This site on a bacterial polyketide cyclase/dehydrase/lipid transport protein poses two chemical problems. A helical patch offers aromatic and aliphatic side chains that need covering, while the neighbouring strands and loops are polar and rich in arginine. A nanobody has to suit both at once.

Target sequence: MITVSRTLQVAPSPSVVFAYLEDFTRTQEWDPGTVTTTRSDPPGTALGVGAHFHNVSTYRGRETQLDYVCTVHEQDRHLVFEGRNRTVHAADDLTLAPSATGGTVVTYRARFAFQRWVRYVEPFLRRGFEPIADETVARLTEVLDRLP

Starting nanobody: QVQLVESGGGSVQAGGSLRLSCAASGYTRNIFLIGWFRQAPGKEREGVAALFVYDRAAYYADSVKGRFTVSLDNAKNTVYLQMNSLKPEDTALYYCAALVFEDTDSKNSRAKLYWGQGTQVTVSA

Predicted complex (target, then binder):
């Protein structure tokens, strides 16, 4: 399993940040690899645990698709979205805490589980993900700081 | 299906150089990551050097940084490992491996890791 983690500080309150992040279709705005993320459950289905999304992403020239479900929805504190296809099980884990200055500290953990052969290539894959994580944090910080 | 054939192994004295080659054939256009692994007797197989085909970004094990260089000739579908300043602890069976995403449609993508047969590198003191 590969884990990449970053922490960012943003100006909006946890409730403002949570309301933005709970809508996983917003990954189109902050995840550099995402081409589209759309709802894949019936129209009008509430956000929260059991909300389903379809993600189309690219990484190093390869397009992939993942089916995501929200598995953790703790108001203003914690969101987890778990994505799957035949190749990978991904989890995007977002924790929110109030900052001392009135904003929010966001901890983003991306976890990836592949088949057992991954142990041979895992060090290379992890090193390959680090620049993407840096870009993601920069983009997410910009987007969150522009929230009203 | 991808086939990998290594060559260039041999014996050399410490301080010497060798260049390994790995010719890839078959359905090679979906190779995502390609590189070199090694296994010394009694040890687990370990990654040595690999690159992402799309942008040629190369990554190395700490034990070989500065001494080994991985490169790719796309026209020949061949990956190389230039090994300089060789040490006795570099003695191992060296394998080429390729991570391939085999799909005809994005929904049925499968990732497979293909291996060559290995080429022996022996570095004497």
């Amino acid at each position: 399993m590969i884990t990449v983690s970053r922490t960012l500080q943003v100006a909006p309150s946890p409730s403002v940040v949570f309301a933005y992040l709970e809508d996983f279709t917003r990954t189109q705005e902050w995840d550099p690899g995402t081409v589209t993320t759309t709802r894949s459950d019936p129209p009008g289905t509430a956000l929260g645990v059991g909300a389903h999304f379809h993600n189309v992403s690219t990484y190093r020239g390869r397009e992939t698709q993942l089916d995501y479900v929200c598995t953790v929805h703790e108001q203003d504190r914690h969101l987890v979205f778990e994505g799957r296809n035949r190749t990978v099980h991904a989890a995007d884990d977002l924790t929110l805490a109030p900052s001392a200055t009135g904003g929010t500290v966001v901890t983003y953990r991306a976890r990836f589980a592949f088949q057992r052969w991954v142990r041979y290539v895992e060090p290379f894959l992890r090193r390959g993900f680090e620049p993407i994580a840096d870009e993601t944090v920069a983009r997410l910080t910009e987007v969150l700081d522009r929230l009203p | 299906q991808v086939q990998l054939v290594e060559s260039g192994g041999g014996s050399v004295q410490a301080g010497g150089s060798l260049r390994l080659s790995c010719a890839a054939s078959g359905y090679t256009r979906n190779i995502f990551l390609i590189g070199w692994f090694r296994q010394a007797p009694g040890k687990e197989r370990e990654g040595v050097a690999a690159l992402f085909v799309y942008d040629r970004a190369a990554y190395y094990a700490d034990s070989v940084k500065g001494r080994f260089t991985v490169s790719l000739d796309n026209a020949k579908n061949t990956v190389y490992l230039q090994m300089n300043s060789l040490k006795p602890e570099d003695t191992a069976l060296y394998y080429c491996a390729a991570l391939v995403f085999e799909d005809t449609d994005s929904k049925n993508s499968r990732a497979k890791l293909y291996w060559g047969q290995g080429t022996q590198v022996t570095v004497s003191a």

The structures and effects described here are all model predictions, untested by experiment. Numbering runs sequentially along each chain, not by an antibody scheme.

At the start, the binder's framework and CDRs share the target's helical W117, Y120, V121 and F124. CDR2 meets target R60, and CDR3 reaches toward target R62, Q65 and R86. Each step is compared with the running best, and substitutions always refer to the binder.

## Step 1: CDR2 and CDR3

Changing F to Q at position 52, Y to W at 59, K to T at 107 and R to H at 110 gives a large predicted loss. No reliable pose emerges. Binder F52 and Y59 normally cover target R60 and the helix around G128, so disturbing both may be costly, though no single substitution can be blamed.

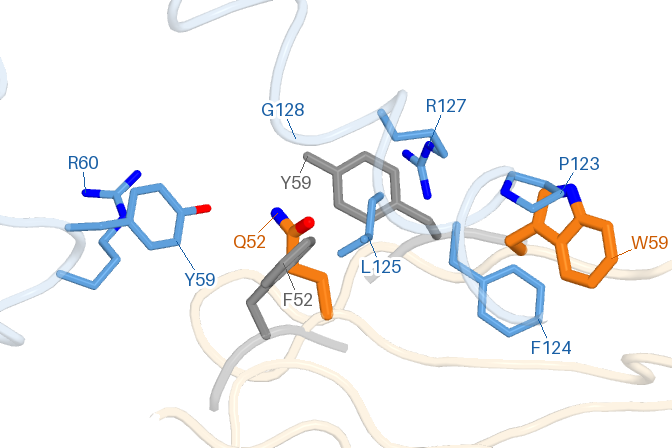
Y to W at 59 and F to Q at 52 near target R60, F124 and G128, with old side chains gray, new ones orange and target residues blue. The close-ups each come from a single predicted structure, whose polar contacts are dashed; the discussion ignores those that don't recur across predictions.

## Step 2: Positions 55, 101, 110 and 111

Together, D to Q at position 55, F to W at 101, R to H at 110 and A to L at 111 are expected to reduce affinity. Position 55 trades its salt bridge with target R60 for a hydrogen bond, and binder S109 loses its bond to target R62. New contacts from binder L111 to target T87 apparently cannot compensate.

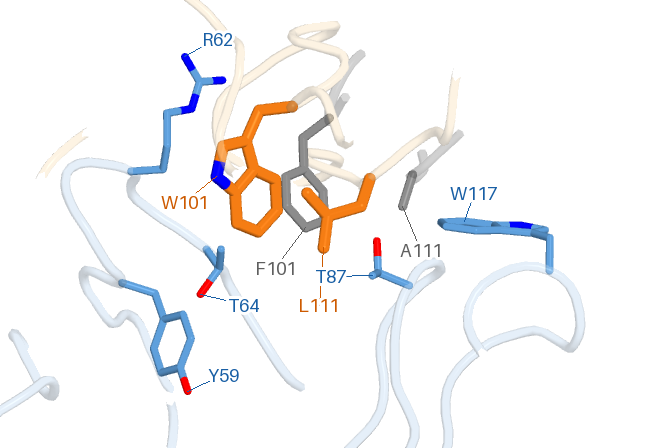
F to W at 101 and A to L at 111, with target R62, T64, T87 and W117.

## Step 3: Position 59

Y to F at position 59, in CDR2, leaves predicted binding essentially unchanged. The ring still lies against target F124, R127 and G128, but the hydrogen bond to target R60 goes, suggesting that the hydroxyl adds little. The starting design remains the running best.

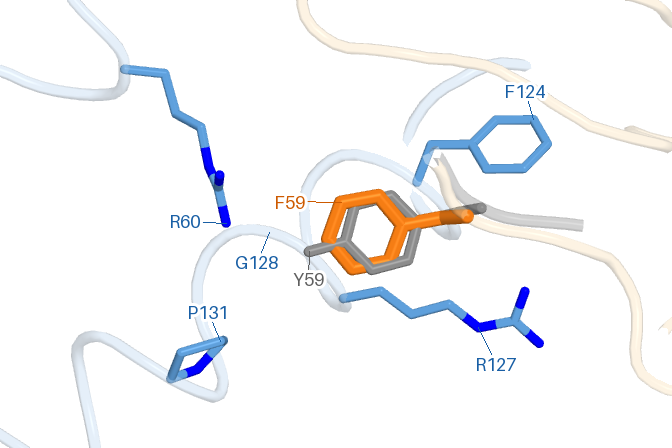
Y to F at 59, with target R60, F124, R127 and G128.

## Step 4: Position 107

K to Y at position 107, in CDR3, is expected to enhance affinity. The lysine only grazes target Q65 and R86, whereas tyrosine rests on Q65, D67 and N85 and hydrogen-bonds to D67. A ring with a polar tip seems well suited to this polar surface. The substitution is carried forward.

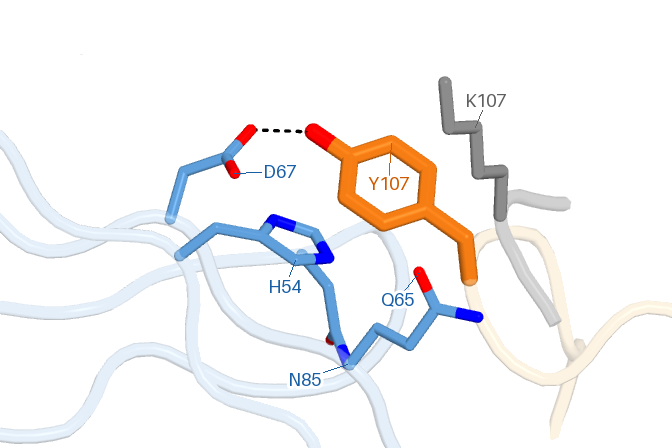
K to Y at 107, with target Q65, D67 and N85.

## Step 5: Positions 50, 101 and 111

A to L at position 50, F to H at 101 and A to T at 111 are predicted to diminish binding sharply. Each keeps its target partner: F124, R62 and W117, respectively. However, binder F37 leaves target F124 and binder S109 loses both hydrogen bonds, perhaps because extra bulk at the alanine sites displaces neighbours.

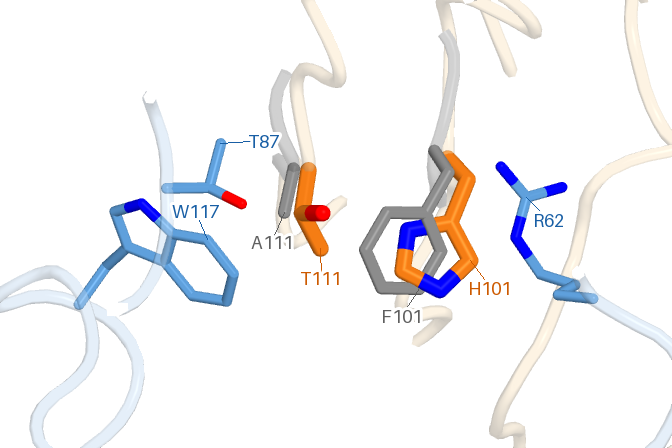
A to T at 111 and F to H at 101, with target R62, T87 and W117.

## Step 6: Positions 59, 108, 109 and 113

With Y to I at position 59, N to Q at 108, S to Y at 109 and L to Y at 113, the predicted loss is large. The complex cannot be placed confidently, leaving the cause open. Binder L113 normally nestles against target W117, Y120 and V121, where tyrosine may be too big.

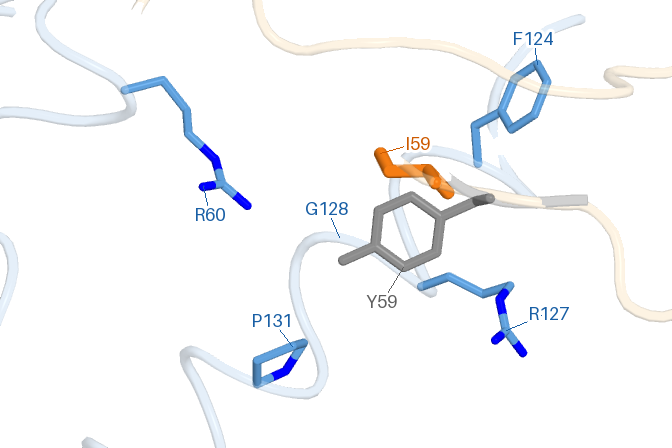
Y to I at 59, with target R60, F124, R127 and G128.

## Step 7: CDR1 and CDR3

R to P at position 29, S to G at 106 and K to P at 112 are predicted to boost binding. Position 106 exchanges hydrogen bonds to target E63 and Q65 for backbone pairing with Q65 and a backbone bond to N85. Glycine may let the loop settle closer. The prolines make little or no contact but could stiffen their loops. All three join the running best.

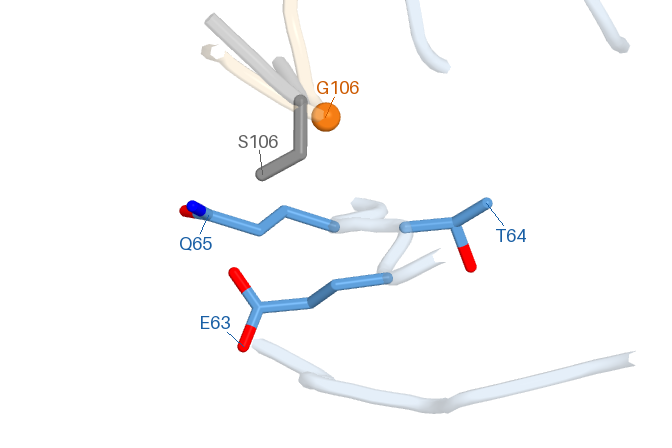
S to G at 106, with target E63, T64 and Q65.

## Step 8: Positions 52, 106 and 110

Combining F to Y at position 52, G to S at 106 and R to Y at 110 brings a predicted loss. Binder Y52 adds a hydrogen bond to the backbone of target F124, and binder Y110 shifts from target R86 to W117. Meanwhile, binder positions 106 and 107 lose their backbone bonds to the target, which plausibly matters more.

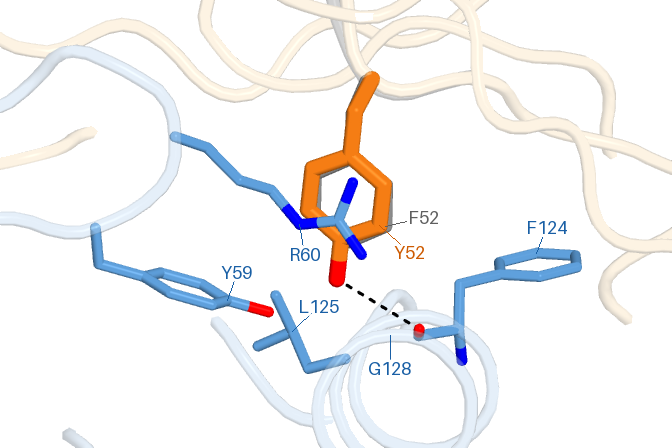
F to Y at 52, with target R60, F124, L125 and G128.

## Step 9: Positions 30, 103, 104 and 109

N to G at position 30, D to G at 103, T to P at 104 and S to Y at 109 yield a predicted gain. This comes although positions 103 and 109 give up a salt bridge and a hydrogen bond to target R62. Binder Y109 now lies on target T64 and T87 and bonds to T87 through backbone, while binder F32 gains contact with target R62. The added packing may outweigh those exposed polar links, but the credit is shared, and all four are kept.

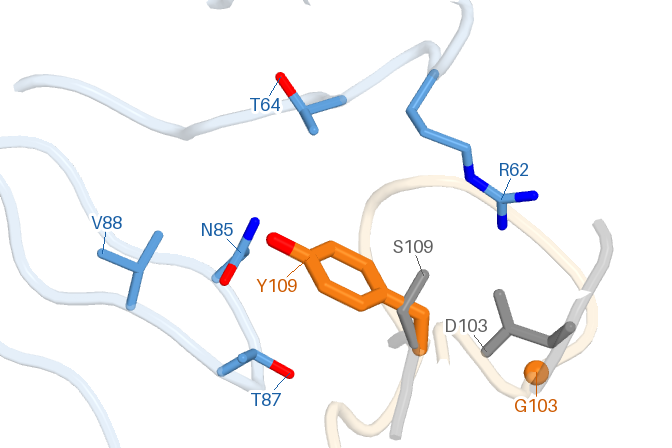
S to Y at 109 and D to G at 103, with target R62, T64 and T87.

## Step 10: Positions 54, 101, 110 and 112

Y to E at position 54, F to W at 101, R to G at 110 and P to A at 112 are expected to reduce affinity greatly. Binder E54 still touches target R60 and G61 but forms no salt bridge. The likelier damage is in CDR3, where G110 leaves target R86, G106 unpairs from target Q65, and Y107 loses its bond to target D67.

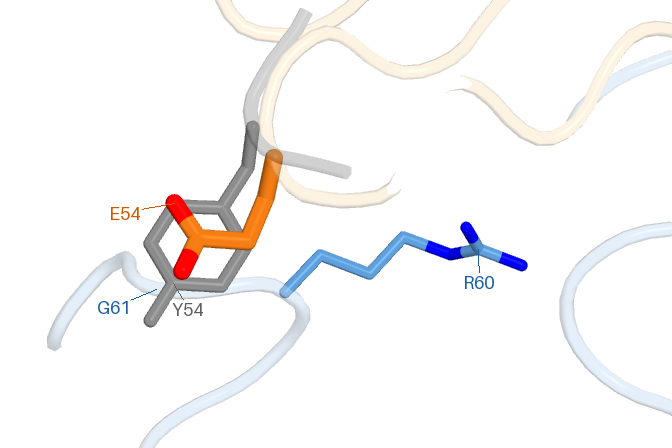
Y to E at 54, with target R60 and G61.

## Step 11: Position 59

Y to D at position 59 is predicted to diminish binding. Aspartate gains a salt bridge with target R127 but loses R60 and G128, and binder L33, F52 and Y54 each shed a packing contact. Charge pairing seems a poor replacement for a larger, less polar side chain here.

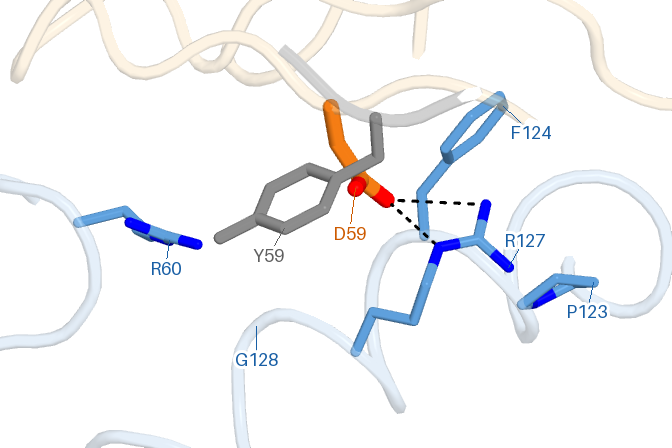
Y to D at 59, with target R60, F124, R127 and G128.

## Step 12: All three CDRs

A predicted loss follows I to M at position 34, F to Y at 52, Y to E at 107 and Y to S at 109. Position 34 makes no lasting contact, and binder Y52 again bonds to the target backbone. Without their rings, binder positions 107 and 109 merely brush the target around R86, the most likely cause.

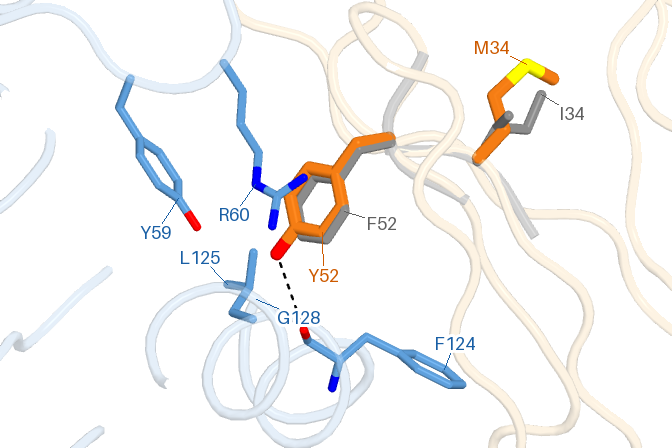
F to Y at 52 and I to M at 34, with target R60, F124, L125 and G128.

## Step 13: Positions 32, 52 and 113

F to T at position 32, F to Y at 52 and L to I at 113 are expected to reduce affinity. Binder T32 replaces packing against target Y59, R60 and R62 with a hydrogen bond to R62. Binder Y52 gains hydrogen bonds but leaves target L125, and binder I113 swaps target Y120 for V118. The new polar bonds apparently do not repay the lost packing.

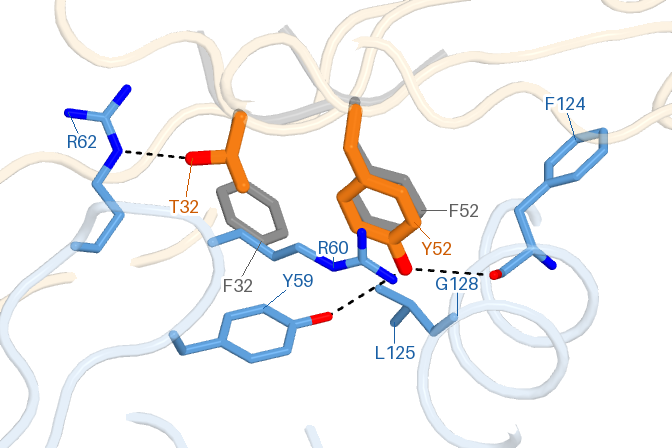
F to Y at 52 and F to T at 32, with target Y59, R60, R62 and L125.

## Step 14: Positions 33, 106 and 113

Changing L to I at position 33, G to S at 106 and L to V at 113 is predicted to diminish binding. Serine keeps the pairing with target Q65 and adds hydrogen bonds, though it loses N85. Binder I33 lets go of target V121, and binder V113 of target W117 and Y120, so thinner coverage of the helix may be responsible.

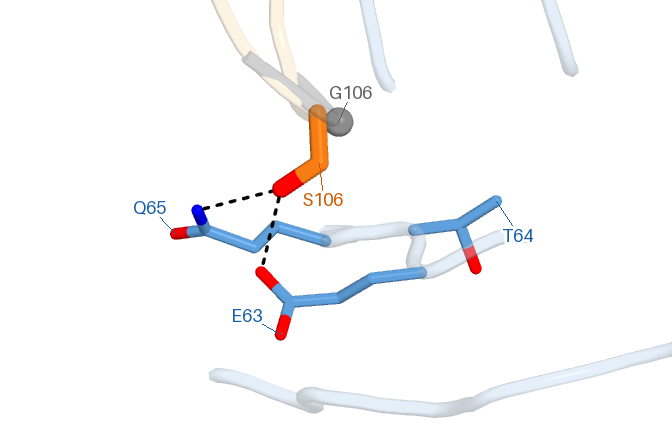
G to S at 106, with target E63, T64 and Q65.

## Step 15: Positions 54, 106, 110 and 112

Y to R at position 54, G to S at 106, R to I at 110 and P to K at 112 amount to a predicted loss. Isoleucine removes a like-charge encounter with target R86, but binder R54 creates another with target R62 and leaves R60. Binder N108 and A111 also lose backbone bonds, and the extra bonds from serine do not rescue the combination.

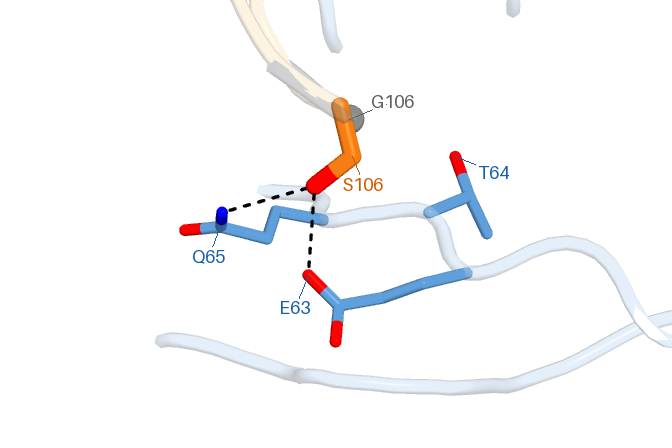
G to S at 106, beside target E63, T64 and Q65.

## Step 16: Position 59

Y to M at position 59 makes no appreciable difference to predicted affinity. Methionine loses target R60 and G128 but still covers F124 and R127. Since phenylalanine is also tolerated and aspartate is not, the position appears to need nonpolar bulk rather than a ring. Tyrosine stays.

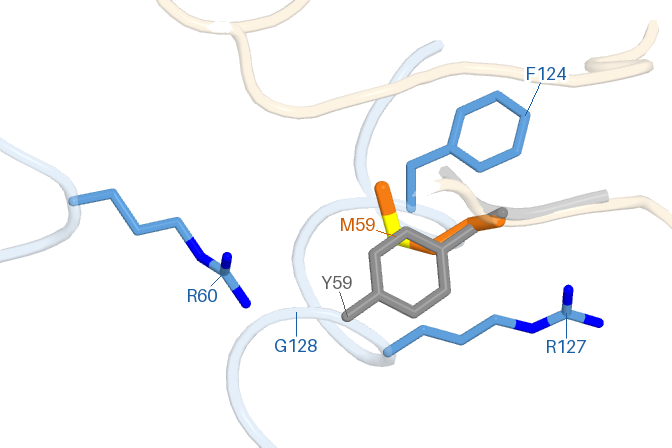
Y to M at 59, with target R60, F124, R127 and G128.

## What this target wants

The overall best design comes from step 9 and carries the substitutions of steps 4, 7 and 9. It has a confidently modelled interface and a large predicted gain over the start.

Final nanobody: QVQLVESGGGSVQAGGSLRLSCAASGYTPGIFLIGWFRQAPGKEREGVAALFVYDRAAYYADSVKGRFTVSLDNAKNTVYLQMNSLKPEDTALYYCAALVFEGPDGYNYRAPLYWGQGTQVTVSA

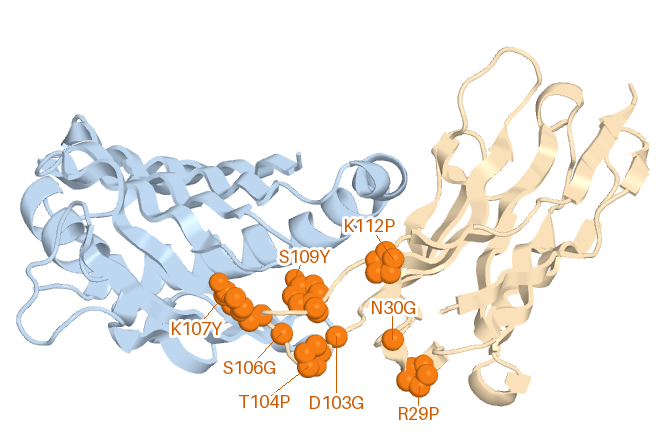
The final complex, with the target pale blue, the binder pale orange and side chains that differ from the start as orange spheres.

On the helical patch, the predictions favor hydrophobic coverage from binder L33, F37, F52, L113 and W115, with a sizeable, largely nonpolar residue at 59. Around target R60 and R62, they favor retaining binder F32, Y54 and F101, along with the D55 salt bridge. Along the strands and adjoining loop, they favor tyrosines at binder 107 and 109 and glycine at 106, in a CDR3 that hydrogen-bonds through its backbone. Of these CDR3 changes, only Y107 is tested alone.

The predictions disfavor trading packing for an extra hydrogen bond or salt bridge, as aspartate at binder 59 shows most directly. Enlarging binder A50 or A111, replacing L113 or R110, and placing tyrosine at 52 or a charge at 54 all accompany predicted losses, but only in combinations, so these are weaker warnings.